# Fitting an antibody to an arginine-rich helix on an anti-sigma factor antagonist

This site mixes charge with grease. On one target helix, R72, R74 and R76 sit among the nonpolar V67, A68, L71 and A75, and an adjacent strand presents the acidic E79. A binder has to cover the hydrocarbon without stranding the charges.

The target is an anti-sigma factor antagonist from an unclassified Micromonospora: MEHSGERFHVVTDVHDHMVELRPVGEIDIASVAAFRAALWAAPARPVLRVDLSGVRLLSAAGVRALVATHLRVRARGGELVLTDPDPVVARVLRVTGLHRVLPVRCSDRAPALAGHTRELVACAA

The starting design is an antibody Fv: VH: EVQLQESGPGLVQPSQSLSITCTVSGFSRNILIVHWVRQSPGKGLEWLGVILDDGETYYNAAFISRLSISKDNSKSQVFFKMNSLQTNDTAIYFCVRNGRFTGAFEYWGQGTLVTVSA VL: DVLMTQTPLSLPVSLGDQASISCRSSQTLLLSSGNTYLEWYLQKPGQSPKLLIYKVSNRASGVPDRFSGSGSGTDFTLKISRVEAADLGVYYCFQGLTPPYTFGGGTKLEIK

Binder residues are marked VH or VL, numbered sequentially along each chain rather than by an antibody scheme; unmarked residues belong to the target. Structures and outcomes alike are computed, so each change in binding is a model's assessment of the interface, not a measurement. Each round modifies the incumbent, the best design so far, and is compared with it.

## The helix face and V101

Round 1 pairs VH V50P with VL Y37G, and the modelled interface deteriorates. In the incumbent, VH V50 grazes A75, while VL Y37 lies against R74 and hydrogen-bonds to E79. The variant has no reliable placement on the target. Losing the ring may leave a gap, and proline may distort the base of CDR-H2, but the two effects cannot be separated.

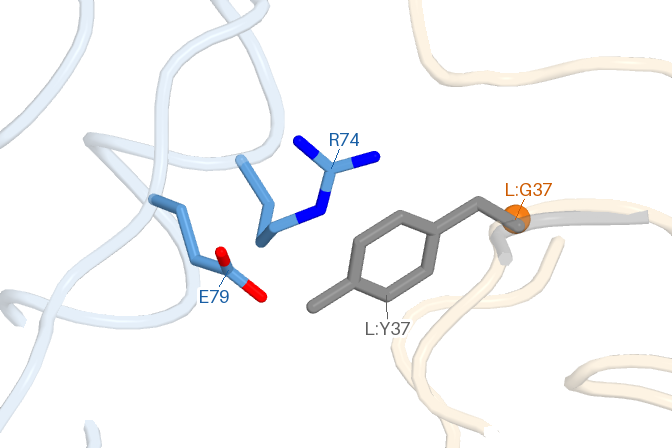
VL Y37G near R74 and E79, laid onto the earlier pose, with the old side chain gray, the new one orange and target residues blue. Only one of the repeated predictions is pictured each time, with dashes for its possible hydrogen bonds; the text follows the consensus of the predictions, so the two can differ.

Round 2, VH F101N, is predicted to destabilize the complex. The phenylalanine in CDR-H3 rests on the target's V101, and with asparagine the binding geometry becomes uncertain. A small polar amide is probably a poor cover for valine.

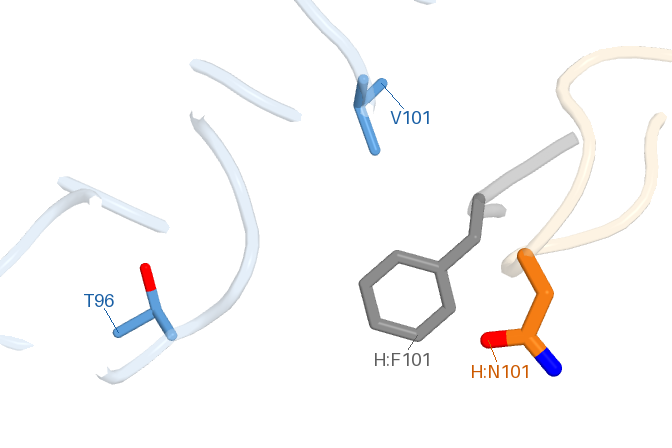
VH F101N beside T96 and V101, laid onto the earlier pose.

With VH G103Q and VL G34S in round 3, the modelled interface deteriorates sharply. VH G103 only brushes L71, VL G34 has no lasting contact, and the variant cannot be placed with confidence. Such sparse contacts do not explain the loss; either glycine may provide room or a backbone shape that its loop needs.

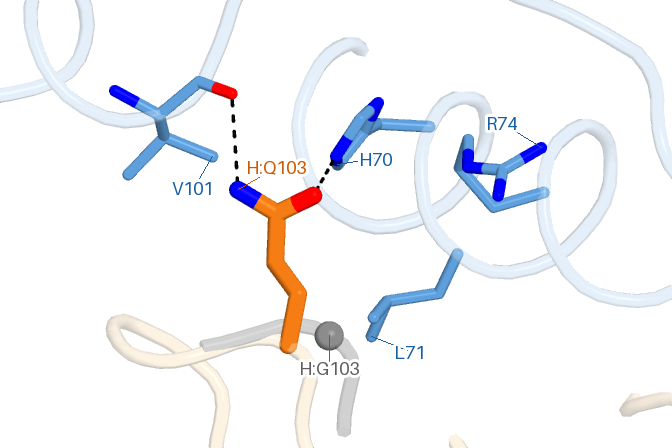
VH G103Q with H70, L71, R74 and V101.

## R76 and the neighboring strands

Round 4 combines VH Y58Q and VL P99N, which together are predicted to destabilize the complex. VH Y58 lies against R76, and VL P99 against R76 and G77. The new glutamine only skims A75 and R76, the asparagine makes no consistent contact, and VL Y101 loses its packing with A75. VH E56 gains a salt bridge to R76 and VH F101 reaches G97 and R100, but these apparently do not repay the loss of both rings.

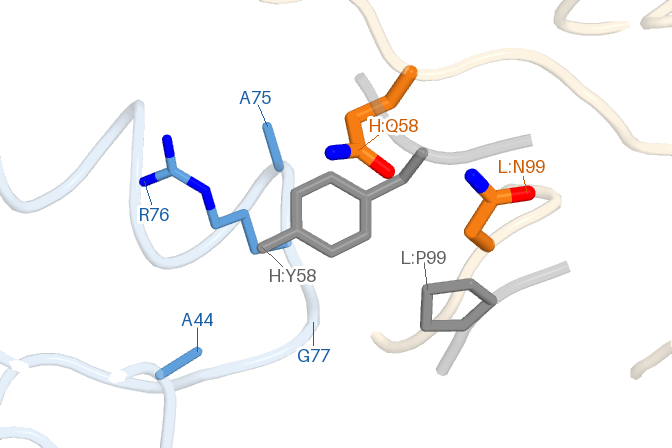
VH Y58Q and VL P99N with A44, A75, R76 and G77.

VL S33F, in round 5, leaves the modelled interface about level. Serine hydrogen-bonds to E79 and touches P103, whereas phenylalanine meets L120 and forms a backbone hydrogen bond with R105. The exchange seems even, and it is not retained.

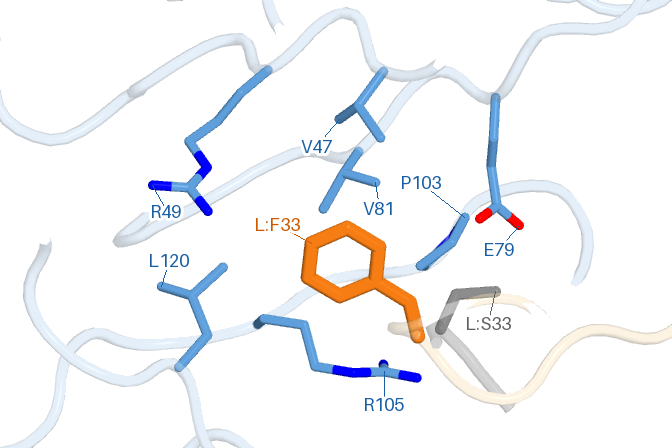
VL S33F with V47, E79, V81, P103, R105 and L120.

Round 6 tries VL S32L, with little change in predicted stability. Serine is at the very edge of R105's reach, and leucine finds no regular partner, so its extra hydrocarbon probably goes unused. The starting design remains the incumbent.

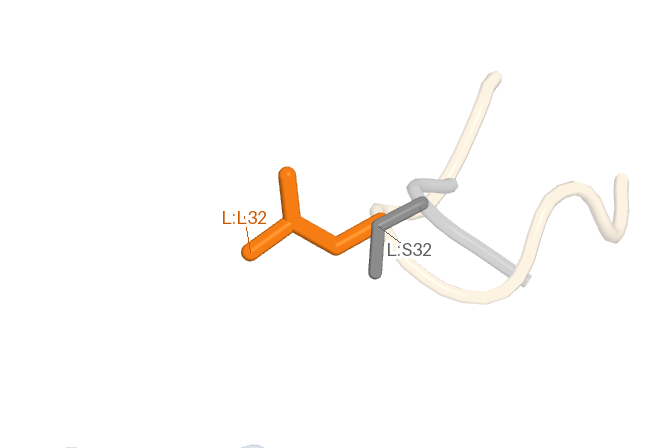
VL S32L, with no target residue close enough to be drawn.

## From V67 to the end of the helix

Round 7 brings VH I33D, VH R100E and VL L31N, and is predicted to destabilize the complex severely. The original residues contact L71 and R72, V67, and E79, respectively; the variant has no dependable pose. Placing carboxylates against leucine and valine is plausibly costly even with arginines nearby, although no single replacement can be blamed.

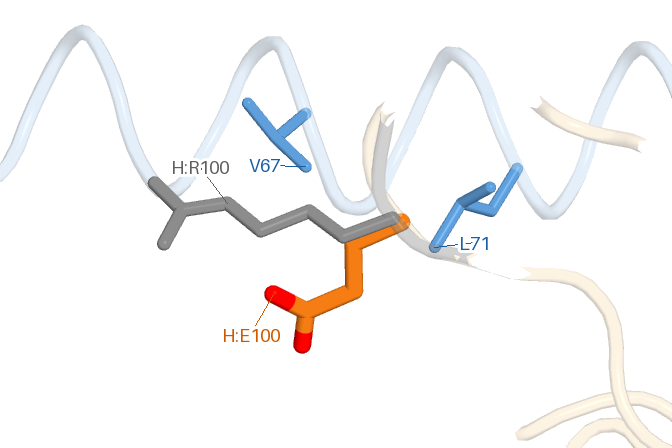
VH R100E near V67 and L71, laid onto the earlier pose.

In round 8, VL P99Q improves the modelled interface. Proline's contact with R76 and G77 gives way to a hydrogen bond from glutamine to the backbone of A75. VH L52 also gains packing with A75, while VL Y101 loses it. Carbonyls near the end of a helix often lack partners, and glutamine may reach one that the shorter asparagine of round 4 does not, though that round also altered VH Y58. VL P99Q is carried forward.

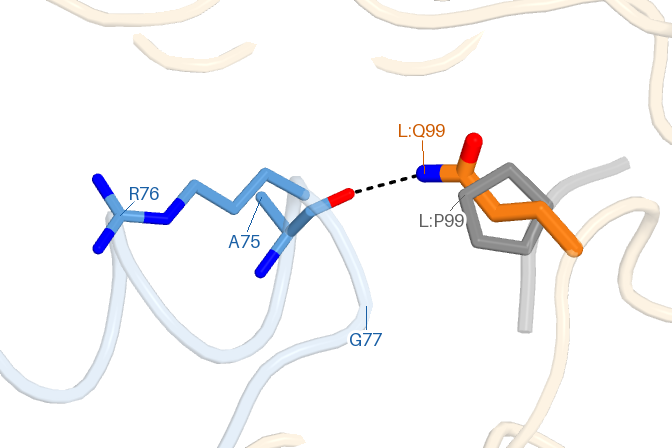
VL P99Q with A75, R76 and G77.

Round 9 joins VH R100L to VL L31G, and predicted stability holds roughly steady. Leucine in VH keeps the V67 contact and adds L71. Glycine in VL nearly lets go of E79, which now bonds to the backbones of VL S32 and S33. Hydrogen bonds from VL N35 to E79 and from VL K55 to the R100 backbone disappear. Gains and losses appear to cancel, and the incumbent stands.

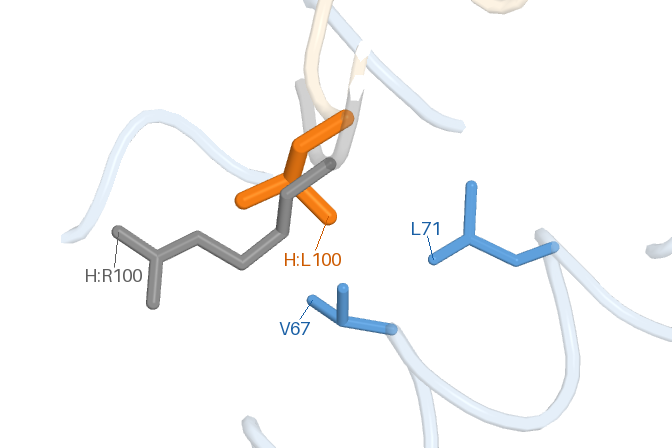
VH R100L with V67 and L71.

The modelled interface is essentially unchanged by VH I31V in round 10. Both side chains touch A68 and L71, and a few contacts shift elsewhere. Isoleucine's extra carbon seems to matter little, and the replacement is not kept.

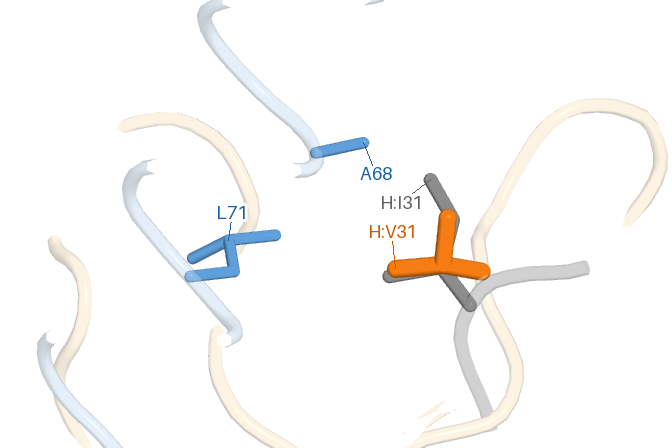
VH I31V with A68 and L71.

Round 11 makes VH L52Q, and the modelled interface deteriorates badly. Leucine in CDR-H2 sits against A75; with glutamine, the complex has no trustworthy arrangement. The likely cost is burying an amide beside a methyl group that cannot hydrogen-bond to it.

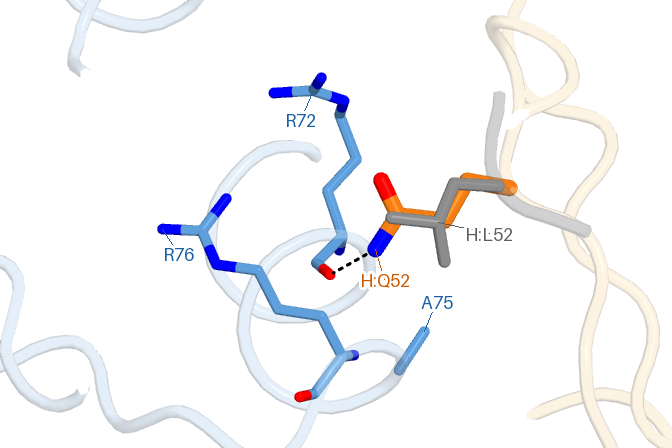
VH L52Q with R72, A75 and R76.

## Around R74 and E79

VL Y37F, in round 12, has almost no predicted effect on stability and is not adopted. Phenylalanine keeps tyrosine's contact with R74 but gives up E79, while VL Q99 gains a hydrogen bond to the R76 backbone. The hydroxyl looks dispensable, which suggests that any loss from this position in round 1 comes from removing the ring.

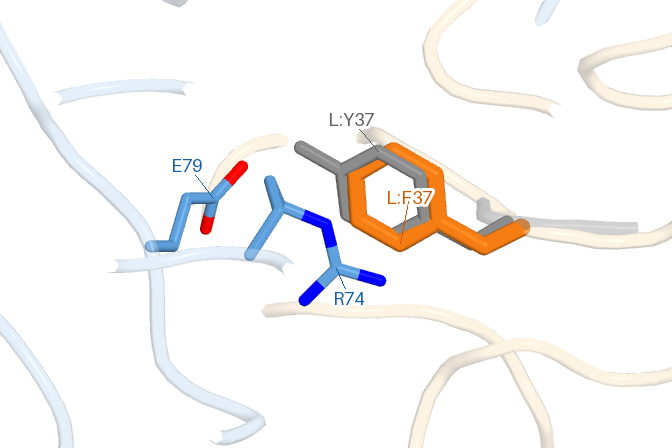
VL Y37F with R74 and E79.

Round 13 combines VL L31S, S33F and Y101W, and is predicted to stabilize the complex greatly. VL S31 hydrogen-bonds to E79, which leucine merely touched. VL F33 gives up its predecessor's bond to E79 and spreads across V47, E79, V81, P103 and R105. VL W101 lies against R74 and A75, in place of tyrosine's bonds to the backbones of R74, A75 and G77.

Since VL S33F alone is neutral in round 5, context seems to matter. The smaller VL S31 may make room for the ring while taking over the E79 bond, but the tryptophan could also account for the gain. All three enter the incumbent.

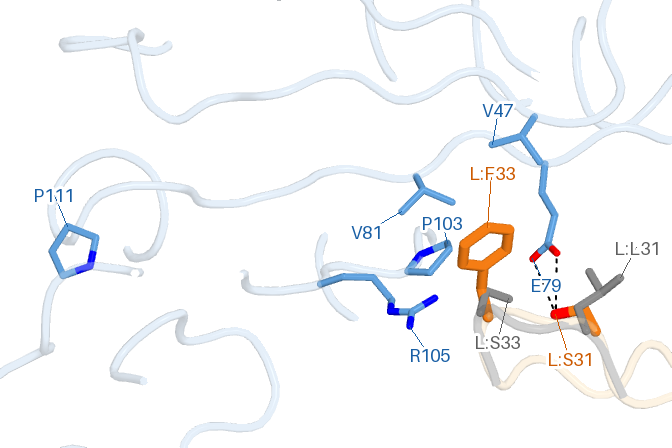
VL S33F and L31S with V47, E79, V81, P103, R105 and P111.

With VL N35Y and Q99Y in round 14, the modelled interface deteriorates. VL Y35 trades asparagine's hydrogen bond to E79 for one to the L102 backbone, and touches L102 and P103. VL Y99 keeps the bond to the A75 backbone and adds contact with R76 and G77. The contacts do not readily explain the decline; crowding or the lost E79 partner may contribute.

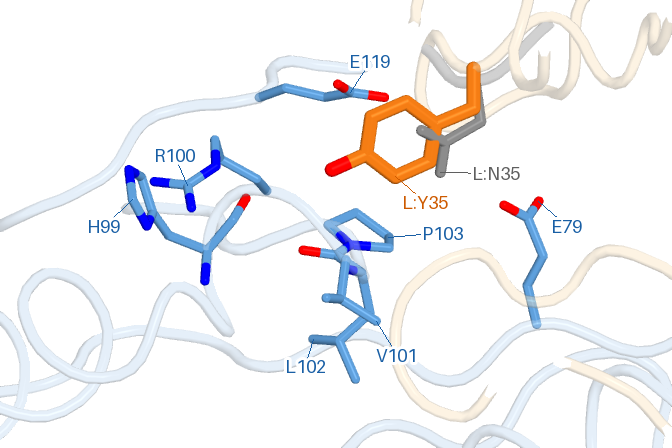
VL N35Y with E79, R100, V101, L102 and P103.

## W40, the helix arginines and V101

Round 15 introduces VH D54N and VL G96T, a pair predicted to stabilize the complex. Asparagine keeps aspartate's contact with W40 and adds R72. Threonine preserves glycine's backbone hydrogen bond with R74 and supplies another bond to that residue. A neutral amide may sit more easily against tryptophan, and the hydroxyl may help hold R74, but neither is tested alone. Both are carried forward.

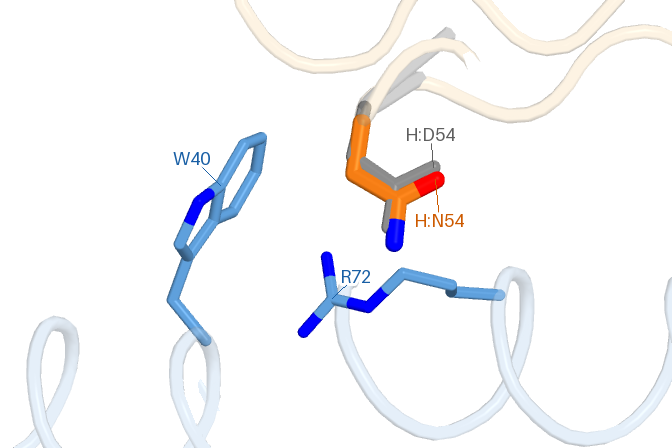
VH D54N with W40 and R72.

For VH F101Y in round 16, predicted stability stays about the same, and the incumbent is retained. Either ring rests on V101, and VH V50 gains contact with A75. Together with round 2, this suggests that the ring matters and the hydroxyl adds little.

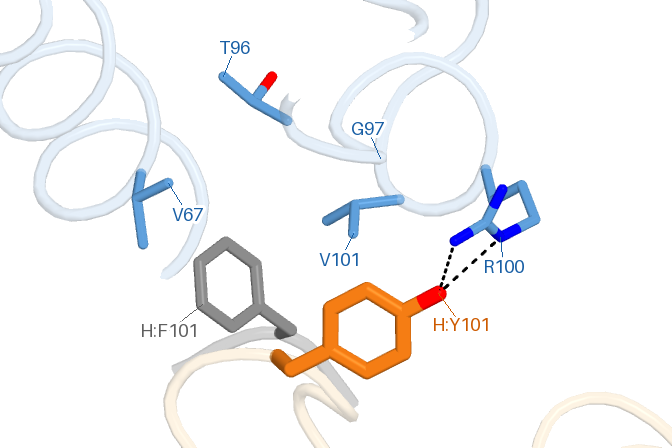
VH F101Y with V67, T96, G97, R100 and V101.

## What the target wants

The best design is that of round 15, carrying VH D54N and VL L31S, S33F, G96T, P99Q and Y101W. Its modelled interface is confidently placed and far better than the starting one.

Its sequence is: VH: EVQLQESGPGLVQPSQSLSITCTVSGFSRNILIVHWVRQSPGKGLEWLGVILDNGETYYNAAFISRLSISKDNSKSQVFFKMNSLQTNDTAIYFCVRNGRFTGAFEYWGQGTLVTVSA VL: DVLMTQTPLSLPVSLGDQASISCRSSQTLLSSFGNTYLEWYLQKPGQSPKLLIYKVSNRASGVPDRFSGSGSGTDFTLKISRVEAADLGVYYCFQTLTQPWTFGGGTKLEIK

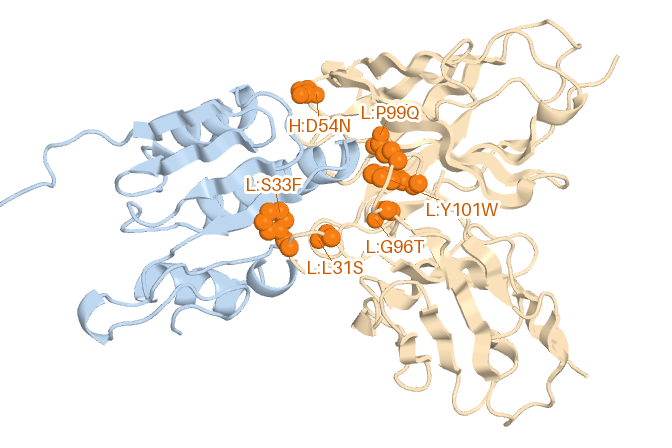
The final complex, with the target pale blue, the binder pale orange and side chains that differ from the start as orange spheres.

The predictions favor nonpolar cover for the helix, with VH I31 at A68, VH I33 at L71 and R72, and VH L52 and VL W101 at A75. They favor aromatic rings at VH 101 against V101, at VL 37 against R74 and probably at VH 58 against R76. VL F33 over the V47, V81 and P103 patch is favored in the company of VL S31 and W101.

Polar groups fare best with a specific partner: VH D53 in a salt bridge with R72, VL S31 and N35 at E79, VL T96 at R74, and VL Q99 at the A75 backbone. The predictions argue against amides at VH 52 and VH 101. Less certainly, because these replacements come in groups, they discourage acids facing V67 and L71, replacing the glycines at VH 103 and VL 34, and tyrosines at VL 35 and 99.